Editing an antibody Fv against a Vibrio glycosyltransferase

How does an antibody hold a surface where acids and bases sit among prolines, leucines and an aromatic ring? Covering nonpolar groups pays, while taking water away from charges has a cost. That is our problem on this target, a family 52 glycosyltransferase sequence from the Vibrio harveyi group. Every structure and outcome here is a computed prediction, plausible but untested by experiment.

Our target: MEKTFLFTQPISDLVTEDGKIELYKEISEKYNITVIKPHPRECTDYTKHFSCLVLDKFIPAEVLISPDDKNVHLYTLNSTSVLNLKEVNDNIQVDLLALDLHDFLTQWKTDKNLK

Our starting Fv: VH: EVQLVQSGPELKKPGASVKVSCKASGYTFTDHDLNWVRQAPGQGLEWMGWIVISRDRITYADDFKGRFVFSLDTSVSTAYLQISSLKAEDTAVYYCERAQPKINWGQGTLVTVSS VL: DIQVTQSPSSLSASVGDRVTITCITSTDIGILLNWYQQKPGKVPKLLISGGFALRPGVPSRFSGSGSGTDFTLTISSLQPEDVATYYCLQYFDENETFGQGTKVEIK

In silico complex, binder last:
């Protein structure tokens, strides 16, 4: 079974709460996200907006990954700390979707005609 | 209108206890988290810890584990900071602050500990 | 624990000068850093969210830049009303950490 994680970040003050939800829905559809791992500093209830599994935000990332897991893929905007999980299981793929988060969010807002 | 209204200034002797209140209004109290911040006279801001209000989950900064106790009364949308065994170095302004994404500060409570 | 080192601790500059204040973190925090202004006797005021996002009502002479471990607050042309102490705050992990503060004065 493929595990495709989205690790979210507390960006609501940069794009609004509604903007954050819209962005993560686009990412979820594009990459077929099956699990959302919220950041501890977020207050968002992702279960109101997503049908996939939403984990407790206080679960440490290290317990999500078993050394025996196959076909694990982790997405995040730009949290480089997620790369440390490859030390637990070097078969996981990690993708940073935004090399420069400021530029990424600015472009995304422009594409959506948002402020 | 979002407001965090704190209790008035306190003058205490060493060894006493104090309880500072922080009453929230203008928003759903359990939808946001709360920080406590200390500022000694002429000094910088110190993060003391926070409460995830919806879960009554408290985290203290290392320097504030012990004599400092956070508590809640959600029926009146109020947070409390209790300091026991007061010392002269506890003299400070104590702030409550609504956490990210929508930051809002209380007006501060001056606690003075003097012989 | 994430350490935040803010510099300088104080500075004195003339009206119109460009002022820069830096915060360096012990680990990569992405952009999860706020800048606050505290005028004497007042509560702190949030100037910049997420390293770069200027809050409504904050004058455009304030700007923030940086990501990862190195962050800068810039006042492009210092004004008399900018006399204050400035703080950065990291909020990357469950703990938050303030920088030590930078006191800005007019010569």
């Amino acid at each position: 079974m493929e595990k495709t994680f989205l690790f979210t970040q507390p960006i609501s003050d940069l794009v609004t709460e509604d903007g954050k939800i819209e962005l993560y829905k686009e990412i979820s559809e594009k990459y077929n996200i099956t699990v959302i791992k919220p950041h501890p500093r977020e207050c968002t209830d992702y279960t109101k907006h997503f049908s996939c599994l939403v984990l407790d935000k206080f679960i440490p990332a290290e317990v999500l990954i078993s050394p025996d897991d196959k076909n694990v893929h982790l997405y995040t905007l730009n949290s480089t700390s997620v790369l440390n999980l490859k030390e637990v299981n070097d078969n996981i793929q990690v993708d940073l979707l935004a090399l420069d988060l400021h530029d990424f969010l600015t472009q995304w807002k422009t594409d959506k005609n948002l402020k | 209108e979002v407001q965090l209204v704190q209790s008035g200034p306190e003058l205490k002797k060493p060894g006493a206890s104090v309880k500072v209140s922080c009453k929230a209004s203008g928003y759903t109290f359990t939808d946001h988290d709360l920080n406590w911040v200390r500022q000694a006279p002429g000094q910088g801001l110190e993060w003391m810890g926070w409460i995830v209000i919806s879960r009554d989950r408290i985290t203290y900064a290392d320097d504030f584990k012990g004599r400092f106790v956070f508590s809640l009364d959600t029926s009146v949308s109020t947070a409390y900071l209790q300091i026991s065994s007061l010392k002269a170095e506890d003299t400070a302004v104590y702030y409550c602050e609504r956490a990210q994404p929508k930051i809002n500060w209380g007006q501060g409570t001056l606690v003075t500990v003097s012989s | 624990d994430i350490q935040v080192t803010q510099s300088p601790s104080s500075l004195s500059a003339s009206v119109g000068d460009r002022v820069t204040i830096t915060c360096i973190t012990s680990t990569d925090i992405g952009i999860l850093l706020n800048w606050y202004q505290q005028k004497p006797g007042k509560v702190p005021k949030l100037l910049i969210s997420g390293g770069f996002a200027l809050r409504p009502g904050v004058p455009s002479r304030f700007s923030g830049s940086g990501s990862g471990t190195d962050f800068t607050l810039t006042i492009s042309s210092l004004q008399p009303e900018d006399v204050a102490t400035y703080y950065c705050l990291q909020y990357f992990d469950e703990n938050e950490t303030f920088g030590q503060g930078t006191k800005v004065e007019i010569k």

Numbering is sequential along each chain. Binder residues carry VH or VL, and unprefixed residues belong to the target. At the start, CDR-H2 gathers around F58, CDR-L3 runs along the loop from H39 to R41, and both chains reach the helical residue D13. Each mutant is made from the best design so far, which we call the reference.

1. We evaluate VH N35K + VL R55Y, and the predicted call is strongly unfavorable. In the reference, VH N35 grazes R41, and VL R55 hydrogen-bonds to the D13 backbone. The mutant has no reliable placement. A lysine near R41 may be repelled, but the VL edit could be just as responsible.

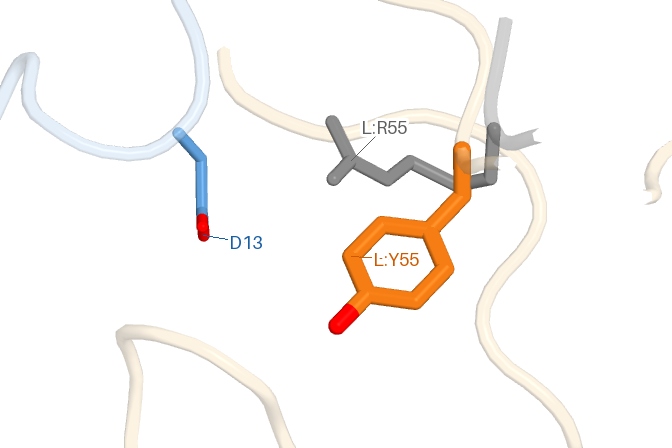
VL R55Y beside D13, with the old side chain gray, the new one orange and target residues blue. Only one of the repeated predictions is pictured each time, with dashes for its possible hydrogen bonds; the description keeps to bonds found in a majority of the models.

2. Bearing VH K102H, the binder has about the same predicted strength. This CDR-H3 lysine has no consistent partner, whereas histidine hydrogen-bonds to D13 through backbone and side chain. Other contacts form, but VL D93 loses its backbone bond to R41. The changes may offset one another, and the reference stands.

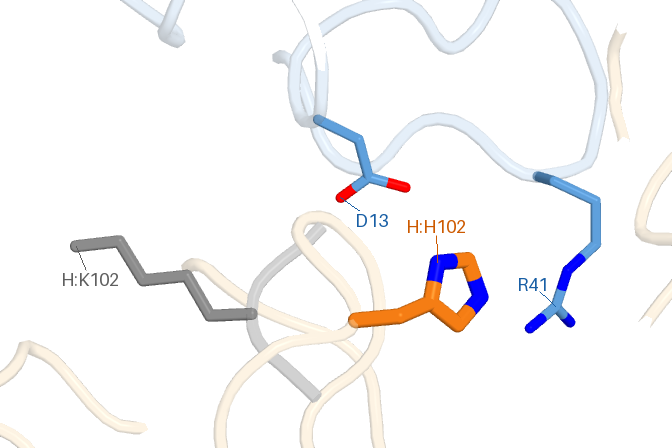
VH K102H with D13 and R41.

3. With VH D33Q + VL S49K, the binder is expected to bind far less readily. VH D33 originally brushes C43 and K57, while the framework residue VL S49 rests against D13 and hydrogen-bonds to it. No convincing complex emerges afterward. Lysine's charge suits an aspartate, but its length may not fit here, and we cannot separate the edits.

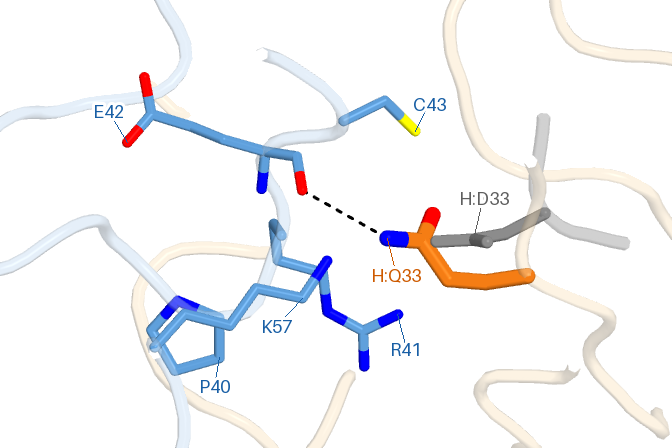
VH D33Q among P40, R41, E42, C43 and K57.

4. With VH R57A installed, we predict a far inferior binder. This CDR-H2 arginine lies against F58, and with alanine the docking becomes uncertain. Since the edit stands alone, we can infer that the long side chain matters, probably by covering the ring.

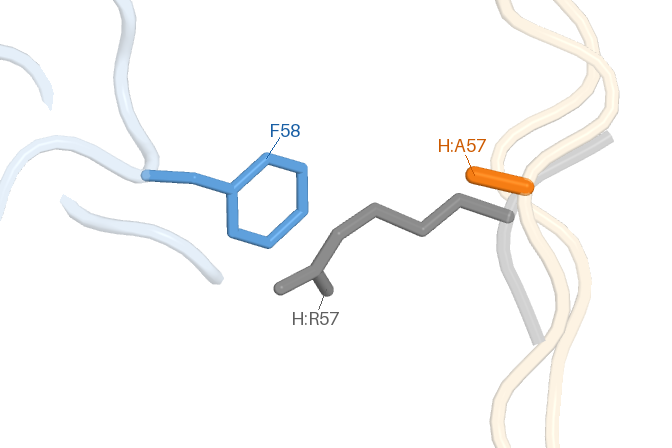
VH R57A next to F58.

5. Modeling suggests that, upon VH R55Y + VL E96D, the binder roughly retains its affinity. The tyrosine trades a salt bridge to D56 for a hydrogen bond and lies along D56, K57 and F58. The shorter VL D96 still pairs with R41 but no longer packs against it. Hydrogen bonds to D13 and T80 disappear elsewhere, and we keep neither edit.

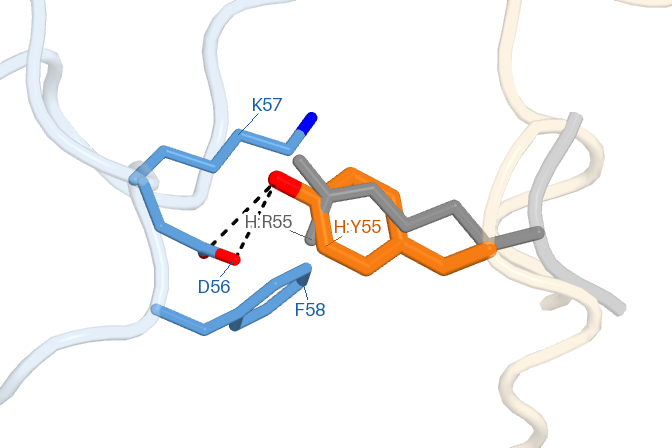
VH R55Y with D56, K57 and F58.

6. The VH A99E + VL D93Y mutant is a stronger predicted binder than the reference. Where alanine makes no lasting contact, VH E99 in CDR-H3 forms a salt bridge with R41 and touches C43. VL Y93 keeps the backbone bond to R41 and adds packing on P40, while VH N35 gains a hydrogen bond to R41. Charge pairing and proline cover may each help, and both edits carry forward.

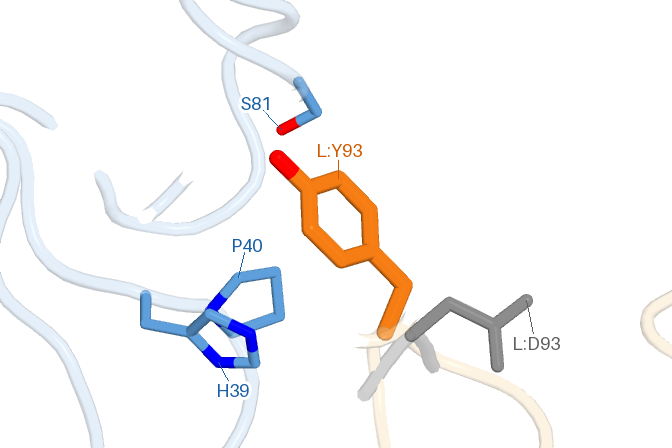
VL D93Y near H39, P40 and S81.

7. For VL F52H + VL E96Q, the computed verdict is strongly unfavorable. In the reference, VL F52 leans on H102, and VL E96 both packs and forms a salt bridge with R41. The mutant cannot be placed with confidence, so the smaller, more polar ring and the neutralized acid both remain suspects.

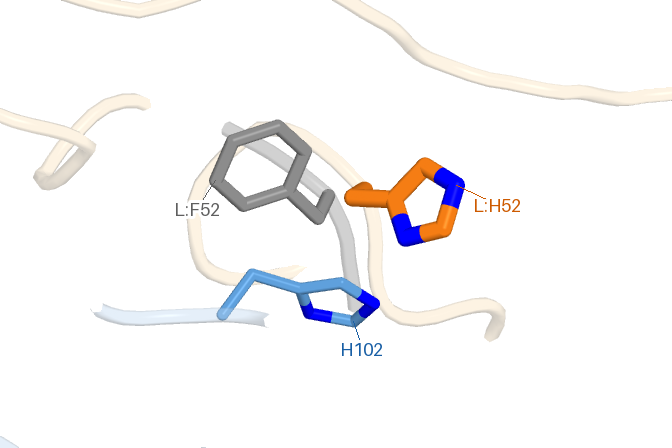
VL F52H beside H102.

8. Carrying VH V52N + VL S49N, the binder is predicted to bind much less strongly. Beforehand, VH V52 sits against K57 and F58, and VL S49 hydrogen-bonds to D13. Afterward we have no trustworthy structure. An amide may be too polar beside F58, or too bulky in the serine's place.

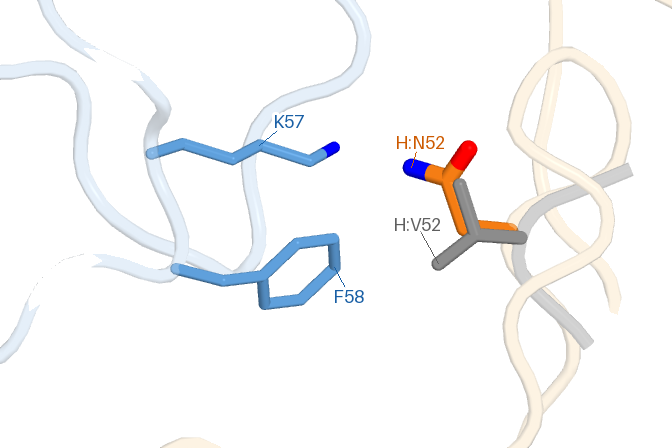
VH V52N with K57 and F58.

9. Given VH K102H + VL E96L, the binder is expected to bind about as before. Histidine removes a positive charge near R41 but only skims the target. Leucine keeps the packing on R41 without the salt bridge, and VL Y93 loses its backbone bond there. That salt bridge seems dispensable in this setting, but the reference is unchanged.

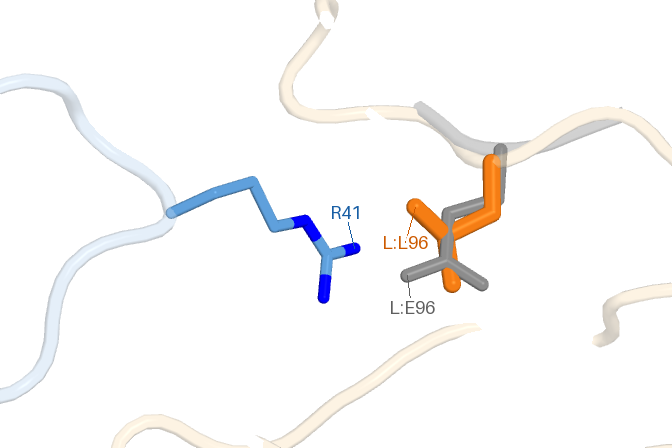
VL E96L against R41.

10. With VH R55V in place, we predict an equivalent binder. Arginine pairs with D56 and touches F58, while valine holds on to neither. Apparently those contacts add little net benefit, perhaps because water competes well for the charges. The reference keeps its arginine.

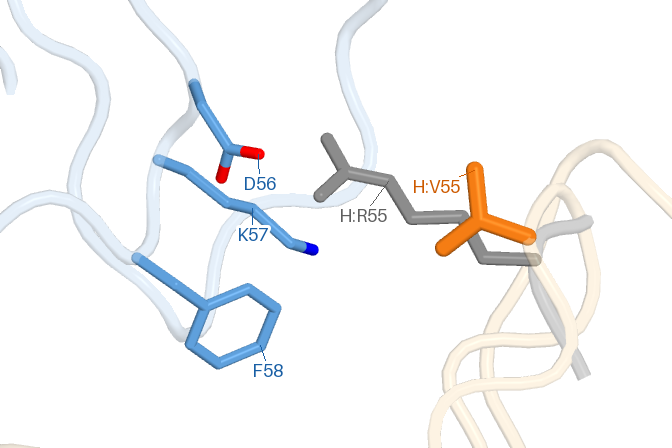
VH R55V near D56, K57 and F58.

11. Modeling suggests that, upon VL F92N, the binder gains affinity. Both residues hydrogen-bond to H39 through their backbone. Nearby, VL E94 gains packing on P40, while VL L32 leaves H39 and VL Y93 loses its backbone bond to R41. These contacts do not clearly explain the gain. The edit joins the reference.

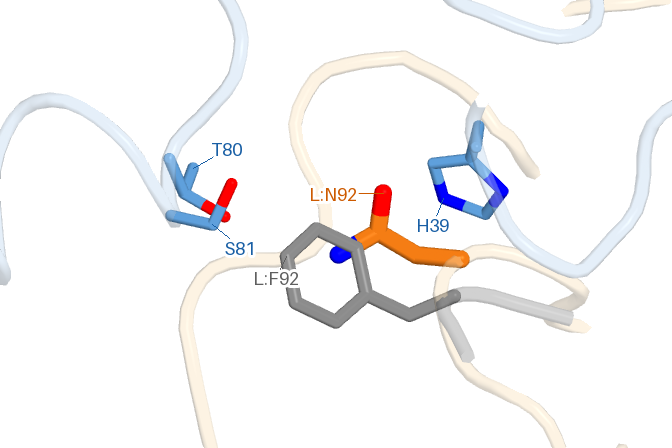
VL F92N with H39, T80 and S81.

12. The VH D33F + VL N92H mutant is a far weaker predicted binder than the reference. Phenylalanine spreads over R41, E42, C43 and K57, but gives up the salt bridge from VH D33 to K57. Histidine preserves the backbone bond to H39, and packing on P10 and P40 diminishes elsewhere. A nonpolar ring may suit this charged patch poorly, though histidine could share the blame.

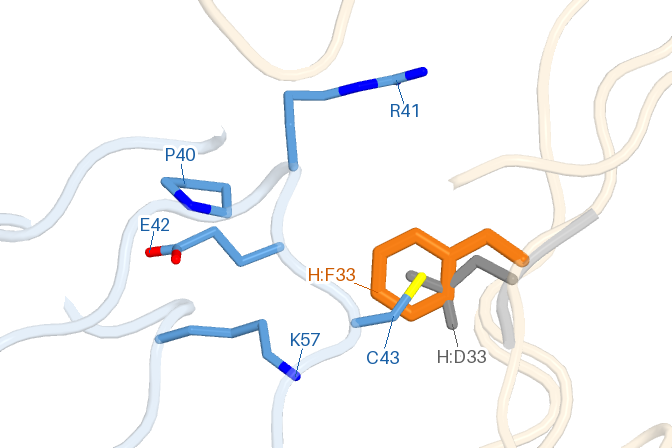
VH D33F among P40, R41, E42, C43 and K57.

13. We evaluate VH I103P + VL E96L, and the predicted call is favorable. Leucine again lies against R41 without a salt bridge. Proline, replacing an isoleucine with no stable contact, only grazes D13. Yet VH P101 now bonds to D13 backbone to backbone, VH K102 packs against it, and VL S49 regains its hydrogen bond, while some contact with C43 and K57 goes. Proline may be shaping CDR-H3, although no mutant isolates it. Both edits carry forward.

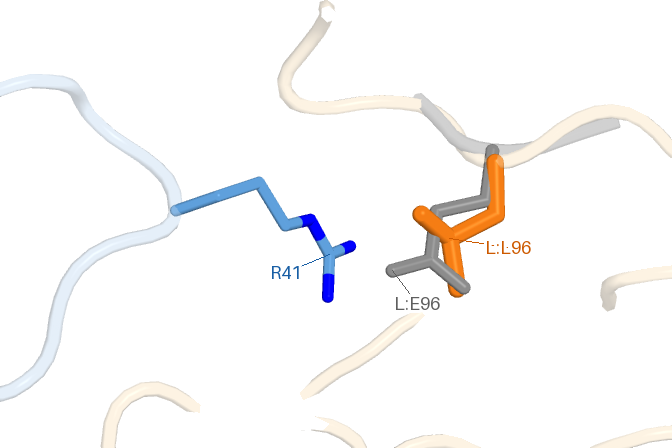
VL E96L beside R41.

14. Bearing VH K102R + VL E94D, the binder is computed to bind less strongly. Arginine keeps the packing on D13 and adds a salt bridge. Aspartate retains the contacts with P40 and R41 but, being a methylene shorter, no longer reaches F58. That loss may outweigh the new charge pair.

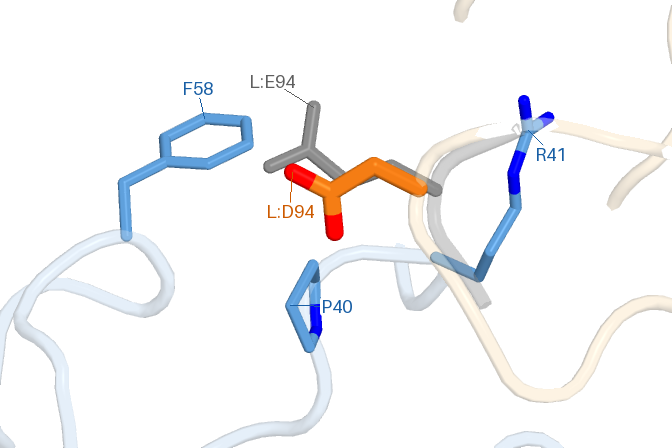
VL E94D with P40, R41 and F58.

15. With VH P101L + VL N92D, the binder is expected to bind less readily. Aspartate adds a hydrogen bond to H39 alongside the backbone one. Leucine, however, lacks proline's backbone bond to D13, which also loses its packing with VH K102 and its salt bridge with VL R55. A loosened hold on D13 is the likeliest reading.

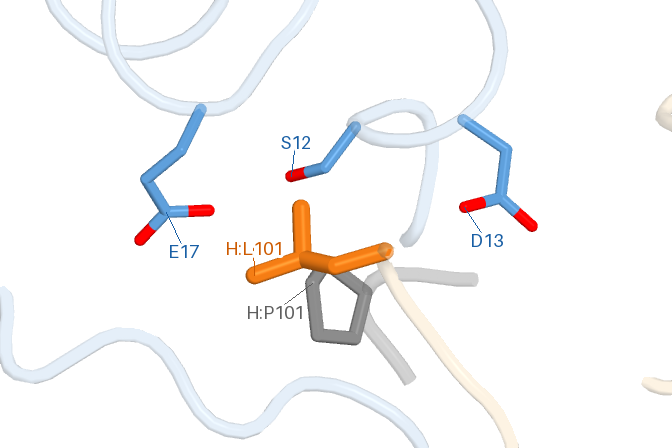
VH P101L near S12, D13 and E17.

16. With VH Q100N + VL E94D installed, we predict a far inferior binder. Glutamine only brushes the target, whereas asparagine hydrogen-bonds to the R41 backbone. But VH K102 comes off D13, and VL D94 again misses F58. Both mutants containing VL E94D fare worse, which casts suspicion on it without proving the case.

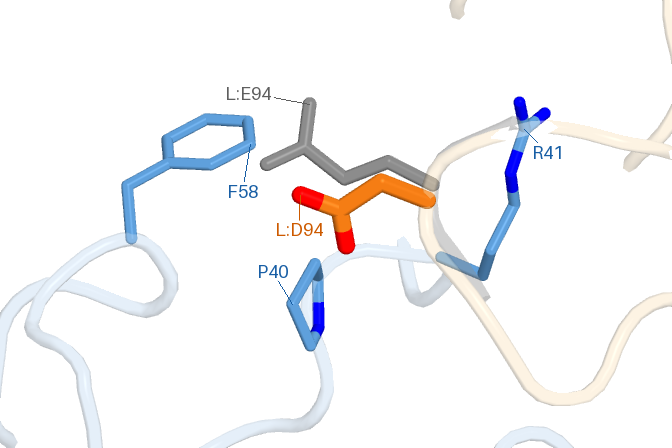
VL E94D beside P40, R41 and F58.

The best design is mutant 13, which carries VH A99E + VH I103P + VL F92N + VL D93Y + VL E96L. It is predicted to bind far better than the start, with a confidently modeled interface.

Its sequence: VH: EVQLVQSGPELKKPGASVKVSCKASGYTFTDHDLNWVRQAPGQGLEWMGWIVISRDRITYADDFKGRFVFSLDTSVSTAYLQISSLKAEDTAVYYCEREQPKPNWGQGTLVTVSS VL: DIQVTQSPSSLSASVGDRVTITCITSTDIGILLNWYQQKPGKVPKLLISGGFALRPGVPSRFSGSGSGTDFTLTISSLQPEDVATYYCLQYNYENLTFGQGTKVEIK

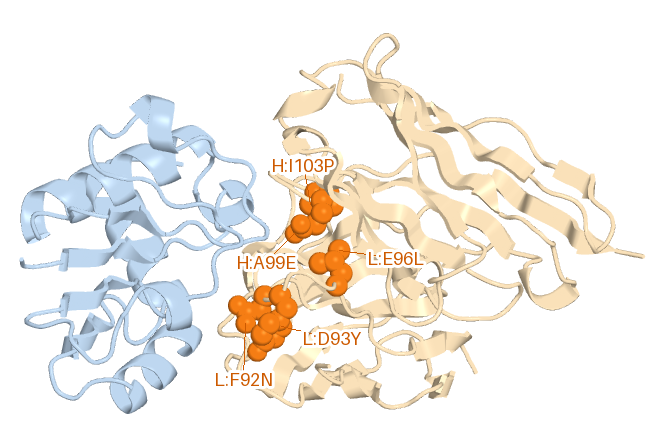
The whole final complex, with the target pale blue, the binder pale orange and side chains that differ from the start as orange spheres.

So what does this target want? Around R41, the predictions favor mixed company: an acid at VH 99, a neutral amide at VH 35, and packing from VH W50 and VL L96. Along the same target loop, they favor asparagine over phenylalanine at VL 92, and keeping VH D33 beside C43 and K57. At F58, they favor cover from the long VH R57, the nonpolar VH V52 and the full reach of VL E94, while VH 55 tolerates change. At D13, they favor prolines at VH 101 and VH 103, a small hydroxyl at VL 49 and arginine at VL 55, with the aromatic VL F52 against L14 and H102.

The predictions argue most directly against truncating VH R57. More tentatively, because those edits come in pairs, they argue against adding positive charge near R41, enlarging VL S49, replacing VH D33 or shortening VL E94. An extra hydrogen bond or salt bridge is not enough to predict a better binder, so always ask what the surrounding residues give up for it.